Interviewer: What surface does this minibinder cover?

Designer: A patch of helices, strands and loops on Swit_0572, a UPF0102 protein from Rhizorhabdus wittichii. Every structure and binding effect here is predicted, not measured.

Interviewer: The target sequence is: MNRRAAAERQGRTGERIAAWWLRLHGWRIVGSRVKTRRGEVDLIARRGRTLAFVEVKTRGDAAGLATAIDEYRLRRVAAAAEALLPRYGVGVENVRIDVMLVRPWRRPVHLTNVWHGQ

The starting binder, our first reference, is: MKEKVRKLVEEEMKKVKEKYGISEEEFEKYKRVFIEIGEALIEGRTVSNEDGSALRRATHRFGLKDFLKRIARLVDQ

Modelled complex:
């Protein structure tokens, strides 16, 4: 198994953990690994009238946190989310971009609304 | 651990205040934001909407990606 395949498997495991954590907190997962021309969104979750496009980071080291709030990466996620609003945004009052840090042997950290306009 | 995080953040925000000339109000705001992320890393919890966006903006404005790494390393000890 090469390094790329192992990293992809780790990413999928982290996304499953993030999804279960979100469900435990009242979120319904409405999309997973949703691809657009502008990029891929890891998870799309809804709770009430709030829709969250969630980027999942499975490396809990210092680089993972700094990467989670990188402006260029979040801009691509936001562009993908915008393209998906017609499909996922019906009846939604609040749309946000969130990040989840999934870490071995520790509770995840959920950073809400890391990319609101302004 | 929380005390160590708070001390680290206090020291760095004082440097930011001196370097960028931010107000006492902004200093207290950013100190709170970075303490919150450090404590969330310790506990595993949700960081509030306001703090998440403020974290991104302050990190970008003041070039604090390396500082975030220092917080995370401290918590991982």
């Amino acid at each position: 198994m090469n390094r790329r395949a192992a990293a992809e498997r780790q990413g999928r495991t982290g996304e499953r953990i993030a999804a279960w954590w979100l469900r435990l907190h009242g979120w319904r997962i409405v999309g997973s690994r949703v691809k657009t021309r502008r990029g891929e969104v890891d998870l799309i979750a809804r709770r009430g009238r709030t829709l969250a496009f969630v980027e999942v980071k499975t490396r809990g080291d210092a680089a993972g946190l700094a990467t989670a709030i990188d402006e260029y990466r979040l801009r691509r996620v936001a562009a993908a989310a915008e393209a998906l609003l017609p499909r996922y945004g019906v009846g939604v009052e609040n749309v946000r971009i969130d990040v989840m840090l999934v870490r071995p042997w520790r509770r995840p950290v959920h950073l809400t609304n890391v990319w609101h306009g302004q | 651990m929380k005390e160590k995080v708070r001390k680290l953040v206090e020291e760095e925000m004082k440097k930011v205040k001196e370097k960028y000339g931010i107000s006492e109000e902004e200093f207290e705001k950013y100190k709170r934001v970075f303490i919150e992320i450090g404590e969330a890393l310790i506990e595993g919890r949700t960081v509030s909407n306001e703090d998440g966006s403020a974290l991104r903006r302050a990190t970008h404005r003041f070039g604090l990606k390396d500082f975030l790494k220092r917080i995370a390393r401290l918590v991982d000890q």

The first mutant combines R45H and A72V. Binder loop residue R45 pairs its backbone with target H110, and A72 in helix 4 rests on target A62. What happens?

Designer: Predicted affinity falls. H45 keeps the pairing and V72 also reaches target L65, so the contacts don't explain the loss, and neither mutation can be singled out.

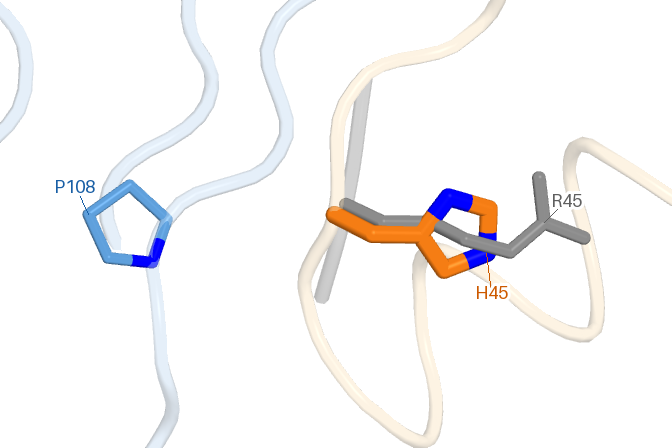
R45H near target P108, with the old side chain gray, the new one orange and target residues blue. The close-ups each come from a single predicted structure, whose polar contacts are dashed; the text follows the consensus of the predictions, so the two can differ.

Interviewer: And L55F? This helix 3 leucine lies against target I69.

Designer: The mutant is predicted to bind more tightly and becomes the reference. F55 touches both target L65 and I69, so the ring probably covers more hydrophobic surface in this setting.

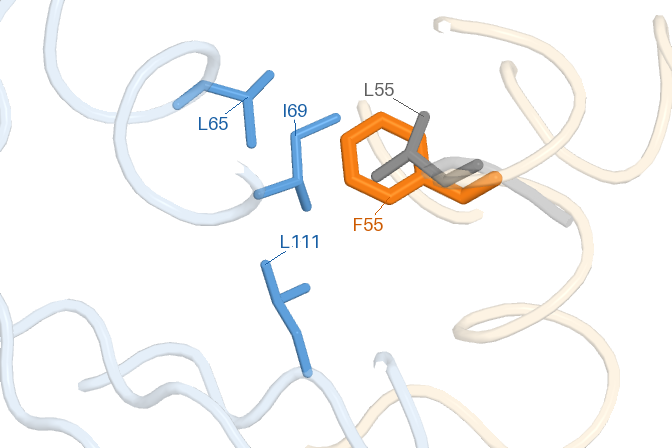
L55F beside target L65, I69 and L111.

Interviewer: H60, in the same helix, only grazes target E71. What does H60R do?

Designer: Computed binding stays about level, so H60 remains. Binder R60 and R56 both form salt bridges with E71, which may merely repay the cost of shedding water.

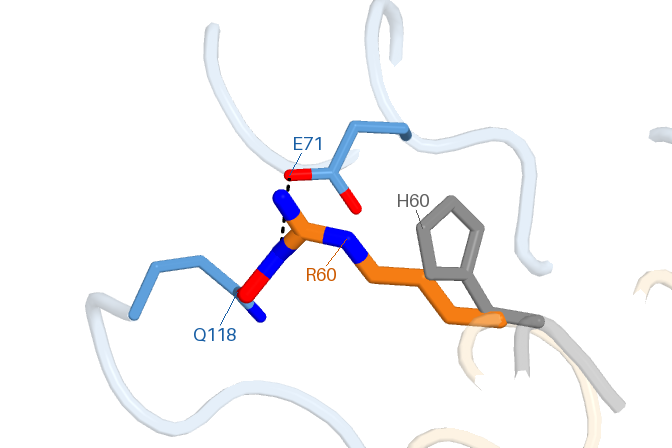
H60R with target E71 and Q118.

Interviewer: N49 in helix 3 hydrogen-bonds to target R96 and T112 and touches N113. What about N49S?

Designer: Predicted affinity hardly moves, and the reference stands. Serine loses R96 but keeps the T112 and N113 contacts, which apparently suffice.

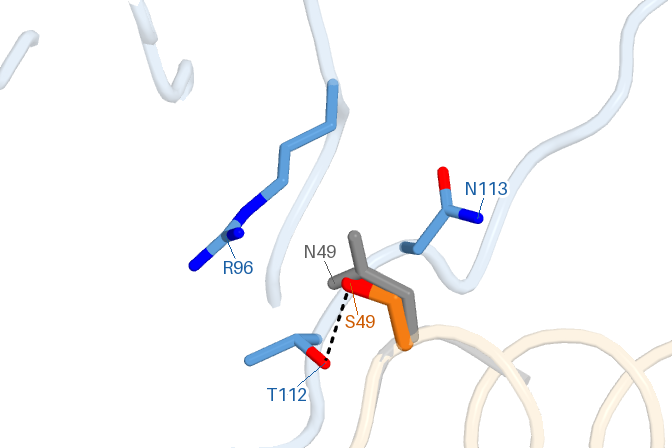
N49S among target R96, T112 and N113.

Interviewer: Loop residue V47 bonds through its backbone to target H110 and T112 and leans on L111. How does V47I fare?

Designer: The modelled interface deteriorates. Those contacts persist, but binder R56 leaves target I69. The extra bulk may shift how the binder sits.

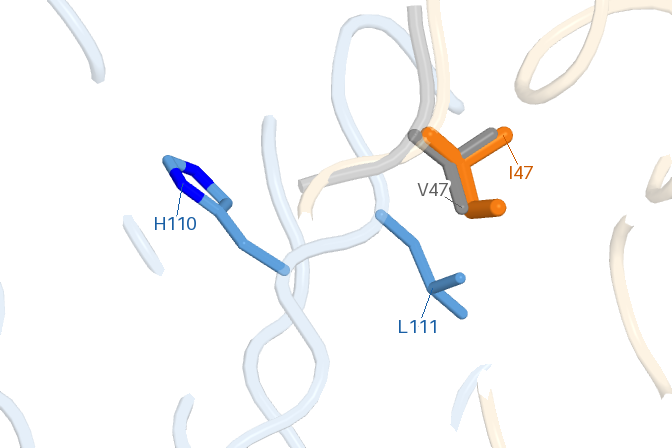
V47I against target H110 and L111.

Interviewer: What of R57L with V75S? R57 in helix 3 touches and hydrogen-bonds to target H116, while the backbone of V75 in helix 4 bonds to target R106.

Designer: Computed binding goes down sharply. S75 keeps its bond, but L57 has no lasting target contact. Losing H116 is a plausible cause, though the mutations aren't separated.

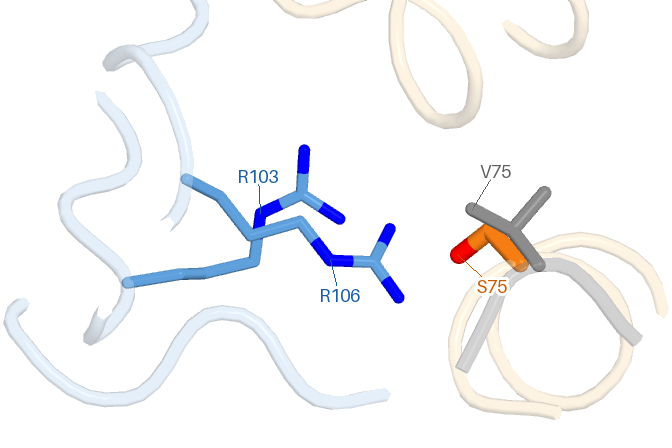
V75S near target R103 and R106.

Interviewer: And G44D with D76E? Loop residue G44 skims target R103 and R107 through V109, and D76 in helix 4 forms a salt bridge with target R106.

Designer: Predicted affinity falls steeply, and the binder cannot be placed reliably. The loop may need glycine's small size or flexibility, but D76E could contribute.

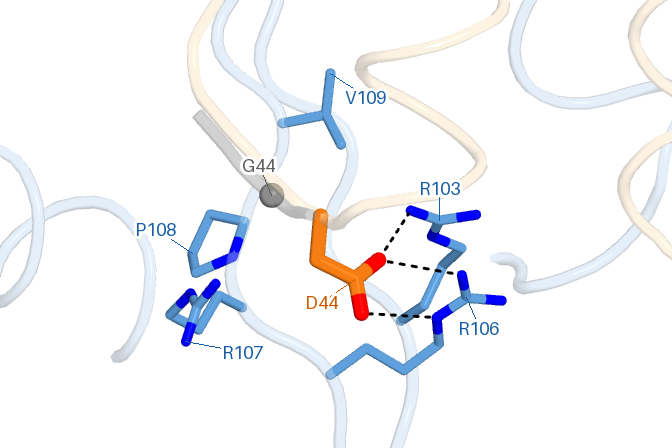
G44D with target R103, R106, R107, P108 and V109.

Interviewer: In the current reference, the R45 backbone pairs with target P108 and H110. What does R45S do?

Designer: It is predicted to bind far more weakly. The P108 bond disappears, as do bonds from binder S53 to target N113. Arginine's side chain may help position the backbone.

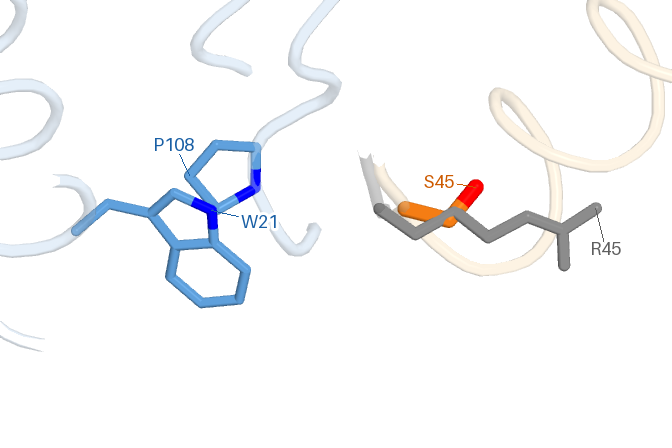
R45S near target W21 and P108.

Interviewer: L68 in helix 4 sits against target L65 and I69. What about L68V?

Designer: Computed binding is much the same, and leucine stays. Valine keeps L65 and trades I69 for target A66, suggesting some latitude in this hydrophobic contact.

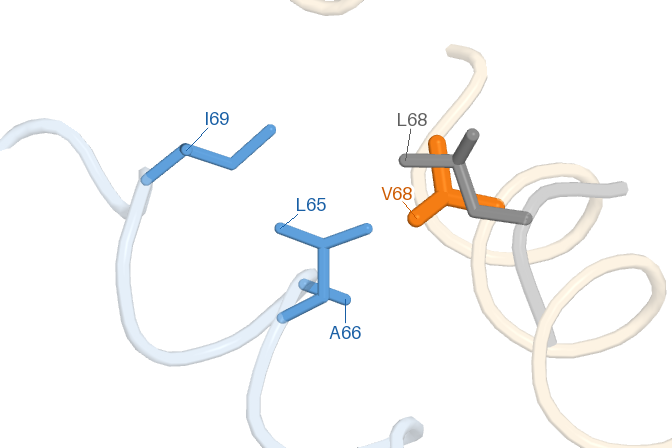
L68V beside target L65, A66 and I69.

Interviewer: And G44Y alone, where glycine brushes the target around P108?

Designer: The modelled interface deteriorates badly, with no dependable binding arrangement. As with aspartate, there may be no room for a side chain.

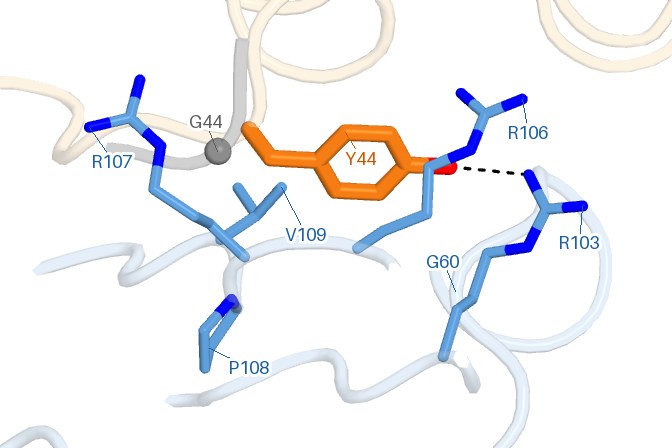
G44Y with target R103, R106, R107, P108 and V109.

Interviewer: What does R45I do to the backbone pairing with target P108 and H110?

Designer: Predicted affinity falls a long way. Both bonds vanish, leaving only glancing contact. Like serine, and perhaps histidine, isoleucine seems unable to support the loop as arginine does.

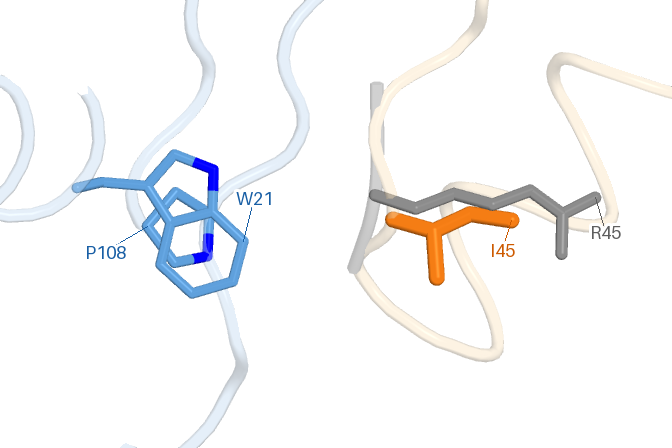
R45I near target W21 and P108.

Interviewer: Suppose N49S comes with R56F. N49 contacts target R96, T112 and N113. R56 in helix 3 lies against target I69, V114 and W115 and bonds to the V114 backbone.

Designer: Computed binding goes up, and both mutations enter the reference. S49 keeps the asparagine's partners. F56 gives up the hydrogen bond but retains the packing and adds target L74. Since N49S alone is neutral, the gain probably comes from the ring suiting this hydrophobic pocket.

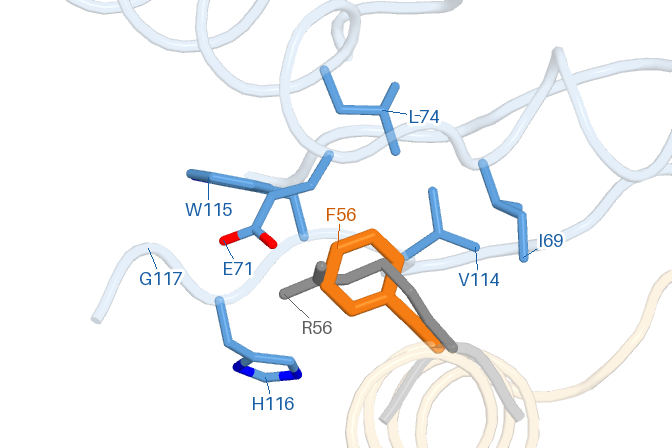
R56F among target I69, E71, L74, V114 and W115.

Interviewer: What about A72E, at the alanine resting on target A62?

Designer: Predicted affinity is essentially unchanged, so alanine stays. Glutamate touches target G64 and L65 and bonds to the L65 backbone, but binder K69 loses A62. Gains and losses may cancel.

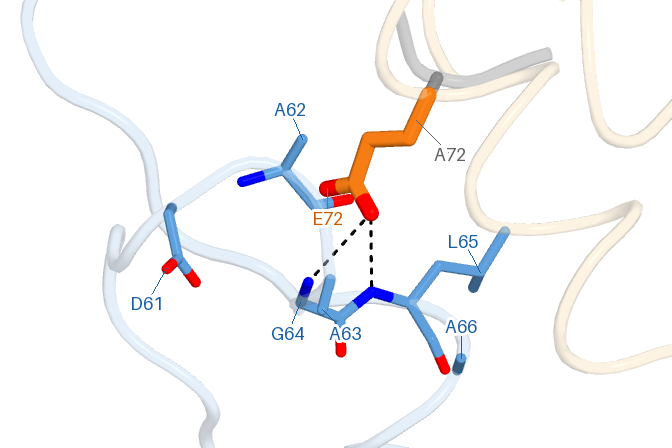
A72E beside target D61 through A66.

Interviewer: And V47A, shrinking the side chain that leans on target L111?

Designer: This mutant is predicted to bind more weakly. Pairing with target H110 survives, but its L111 and T112 contacts go. With isoleucine also unfavorable, the site seems to prefer valine's size.

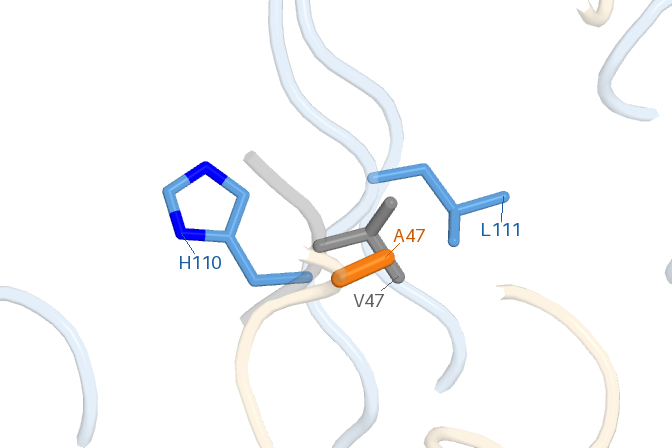
V47A against target H110 and L111.

Interviewer: A40 in helix 2 scarcely reaches target R103 and V109. How does A40T do?

Designer: Computed binding goes down by a wide margin. Threonine now presses on V109, which alone doesn't explain the drop. Crowding or a buried hydroxyl might.

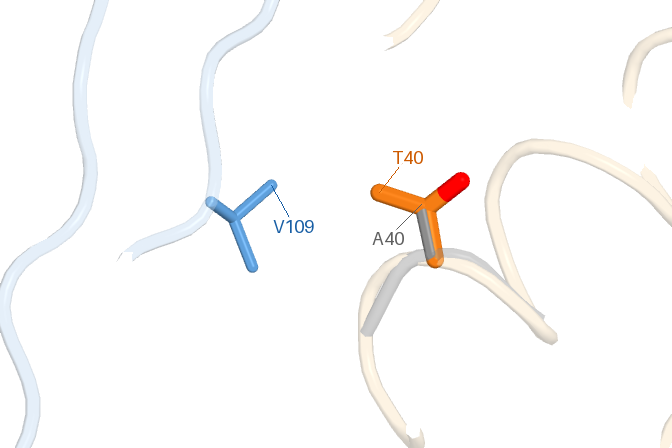
A40T next to target V109.

Interviewer: E43, also in helix 2, bonds through its backbone to target R107. What about E43D?

Designer: The modelled interface holds about steady, and E43 stays. Aspartate only brushes R107, so that bond appears dispensable.

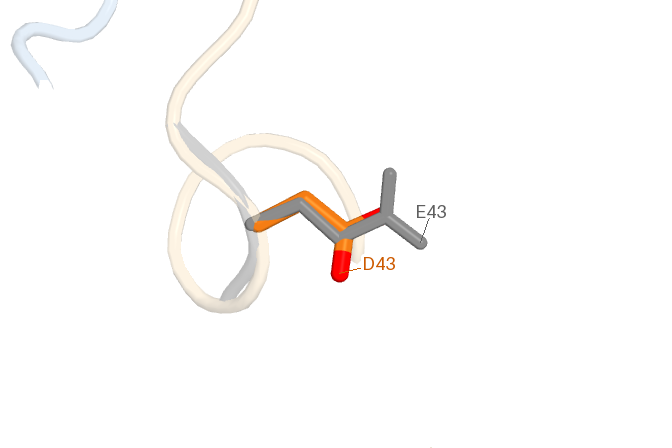
E43D, with no target residue close enough to draw.

Interviewer: F55 now touches target I69. What if F55L restores the leucine?

Designer: Predicted affinity barely changes, and F55 remains. Leucine also touches I69. The ring's contact with target L65 is already absent after N49S and R56F, so its advantage probably depends on its neighbors.

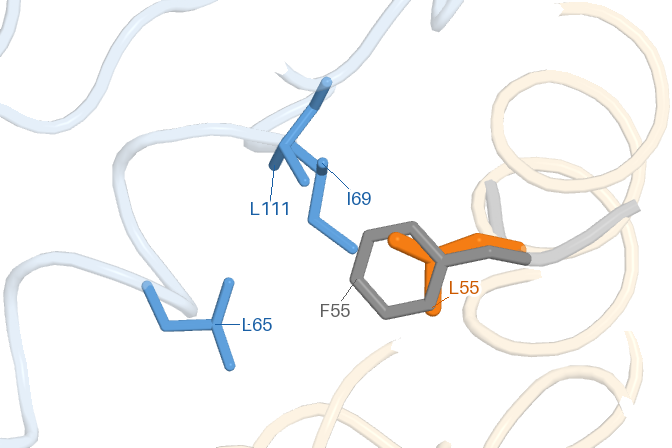
F55L beside target L65, I69 and L111.

Interviewer: G52 in helix 3 lightly contacts target T112, N113 and V114. What does G52S do?

Designer: The modelled interface improves, making this the reference. Serine nestles against target L111 and T112 and hydrogen-bonds to the T112 backbone, while binder F55 gains L111. A small polar side chain seems to fill a gap here.

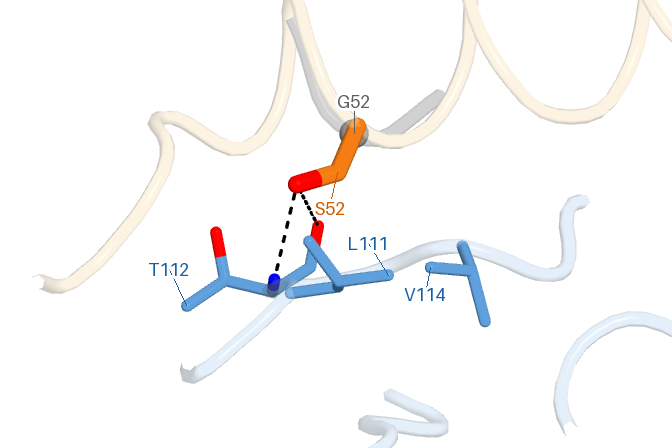
G52S with target L111, T112 and V114.

Interviewer: Which design is best overall?

Designer: The one carrying N49S, G52S, L55F and R56F, which is predicted to bind far more tightly than the start, with a confidently modelled interface. Its sequence is: MKEKVRKLVEEEMKKVKEKYGISEEEFEKYKRVFIEIGEALIEGRTVSSEDSSAFFRATHRFGLKDFLKRIARLVDQ

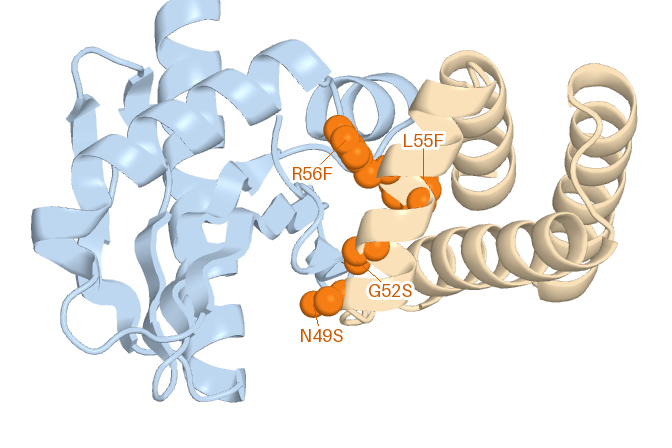
The final complex, target pale blue and binder pale orange, with side chains that differ from the start as orange spheres.

Interviewer: So what does this target want from a binder?

Designer: The predictions favor a loop whose backbone pairs with target P108 and H110, with arginine at binder position 45 and valine at 47 against target L111. In helix 3, they favor serine at 52, bonding to target T112, and phenylalanine at 56, among target I69, L74, V114 and W115. Position 55 suits a hydrophobic side chain, with phenylalanine's edge depending on context, and 49 takes serine or asparagine. Keeping R57 against target H116 and D76 against target R106 looks prudent, though that evidence comes from paired mutations.

They disfavor enlarging binder A40 or G44, replacing R45 and resizing V47. New charges at binder positions 60 and 72 add contacts without raising predicted affinity.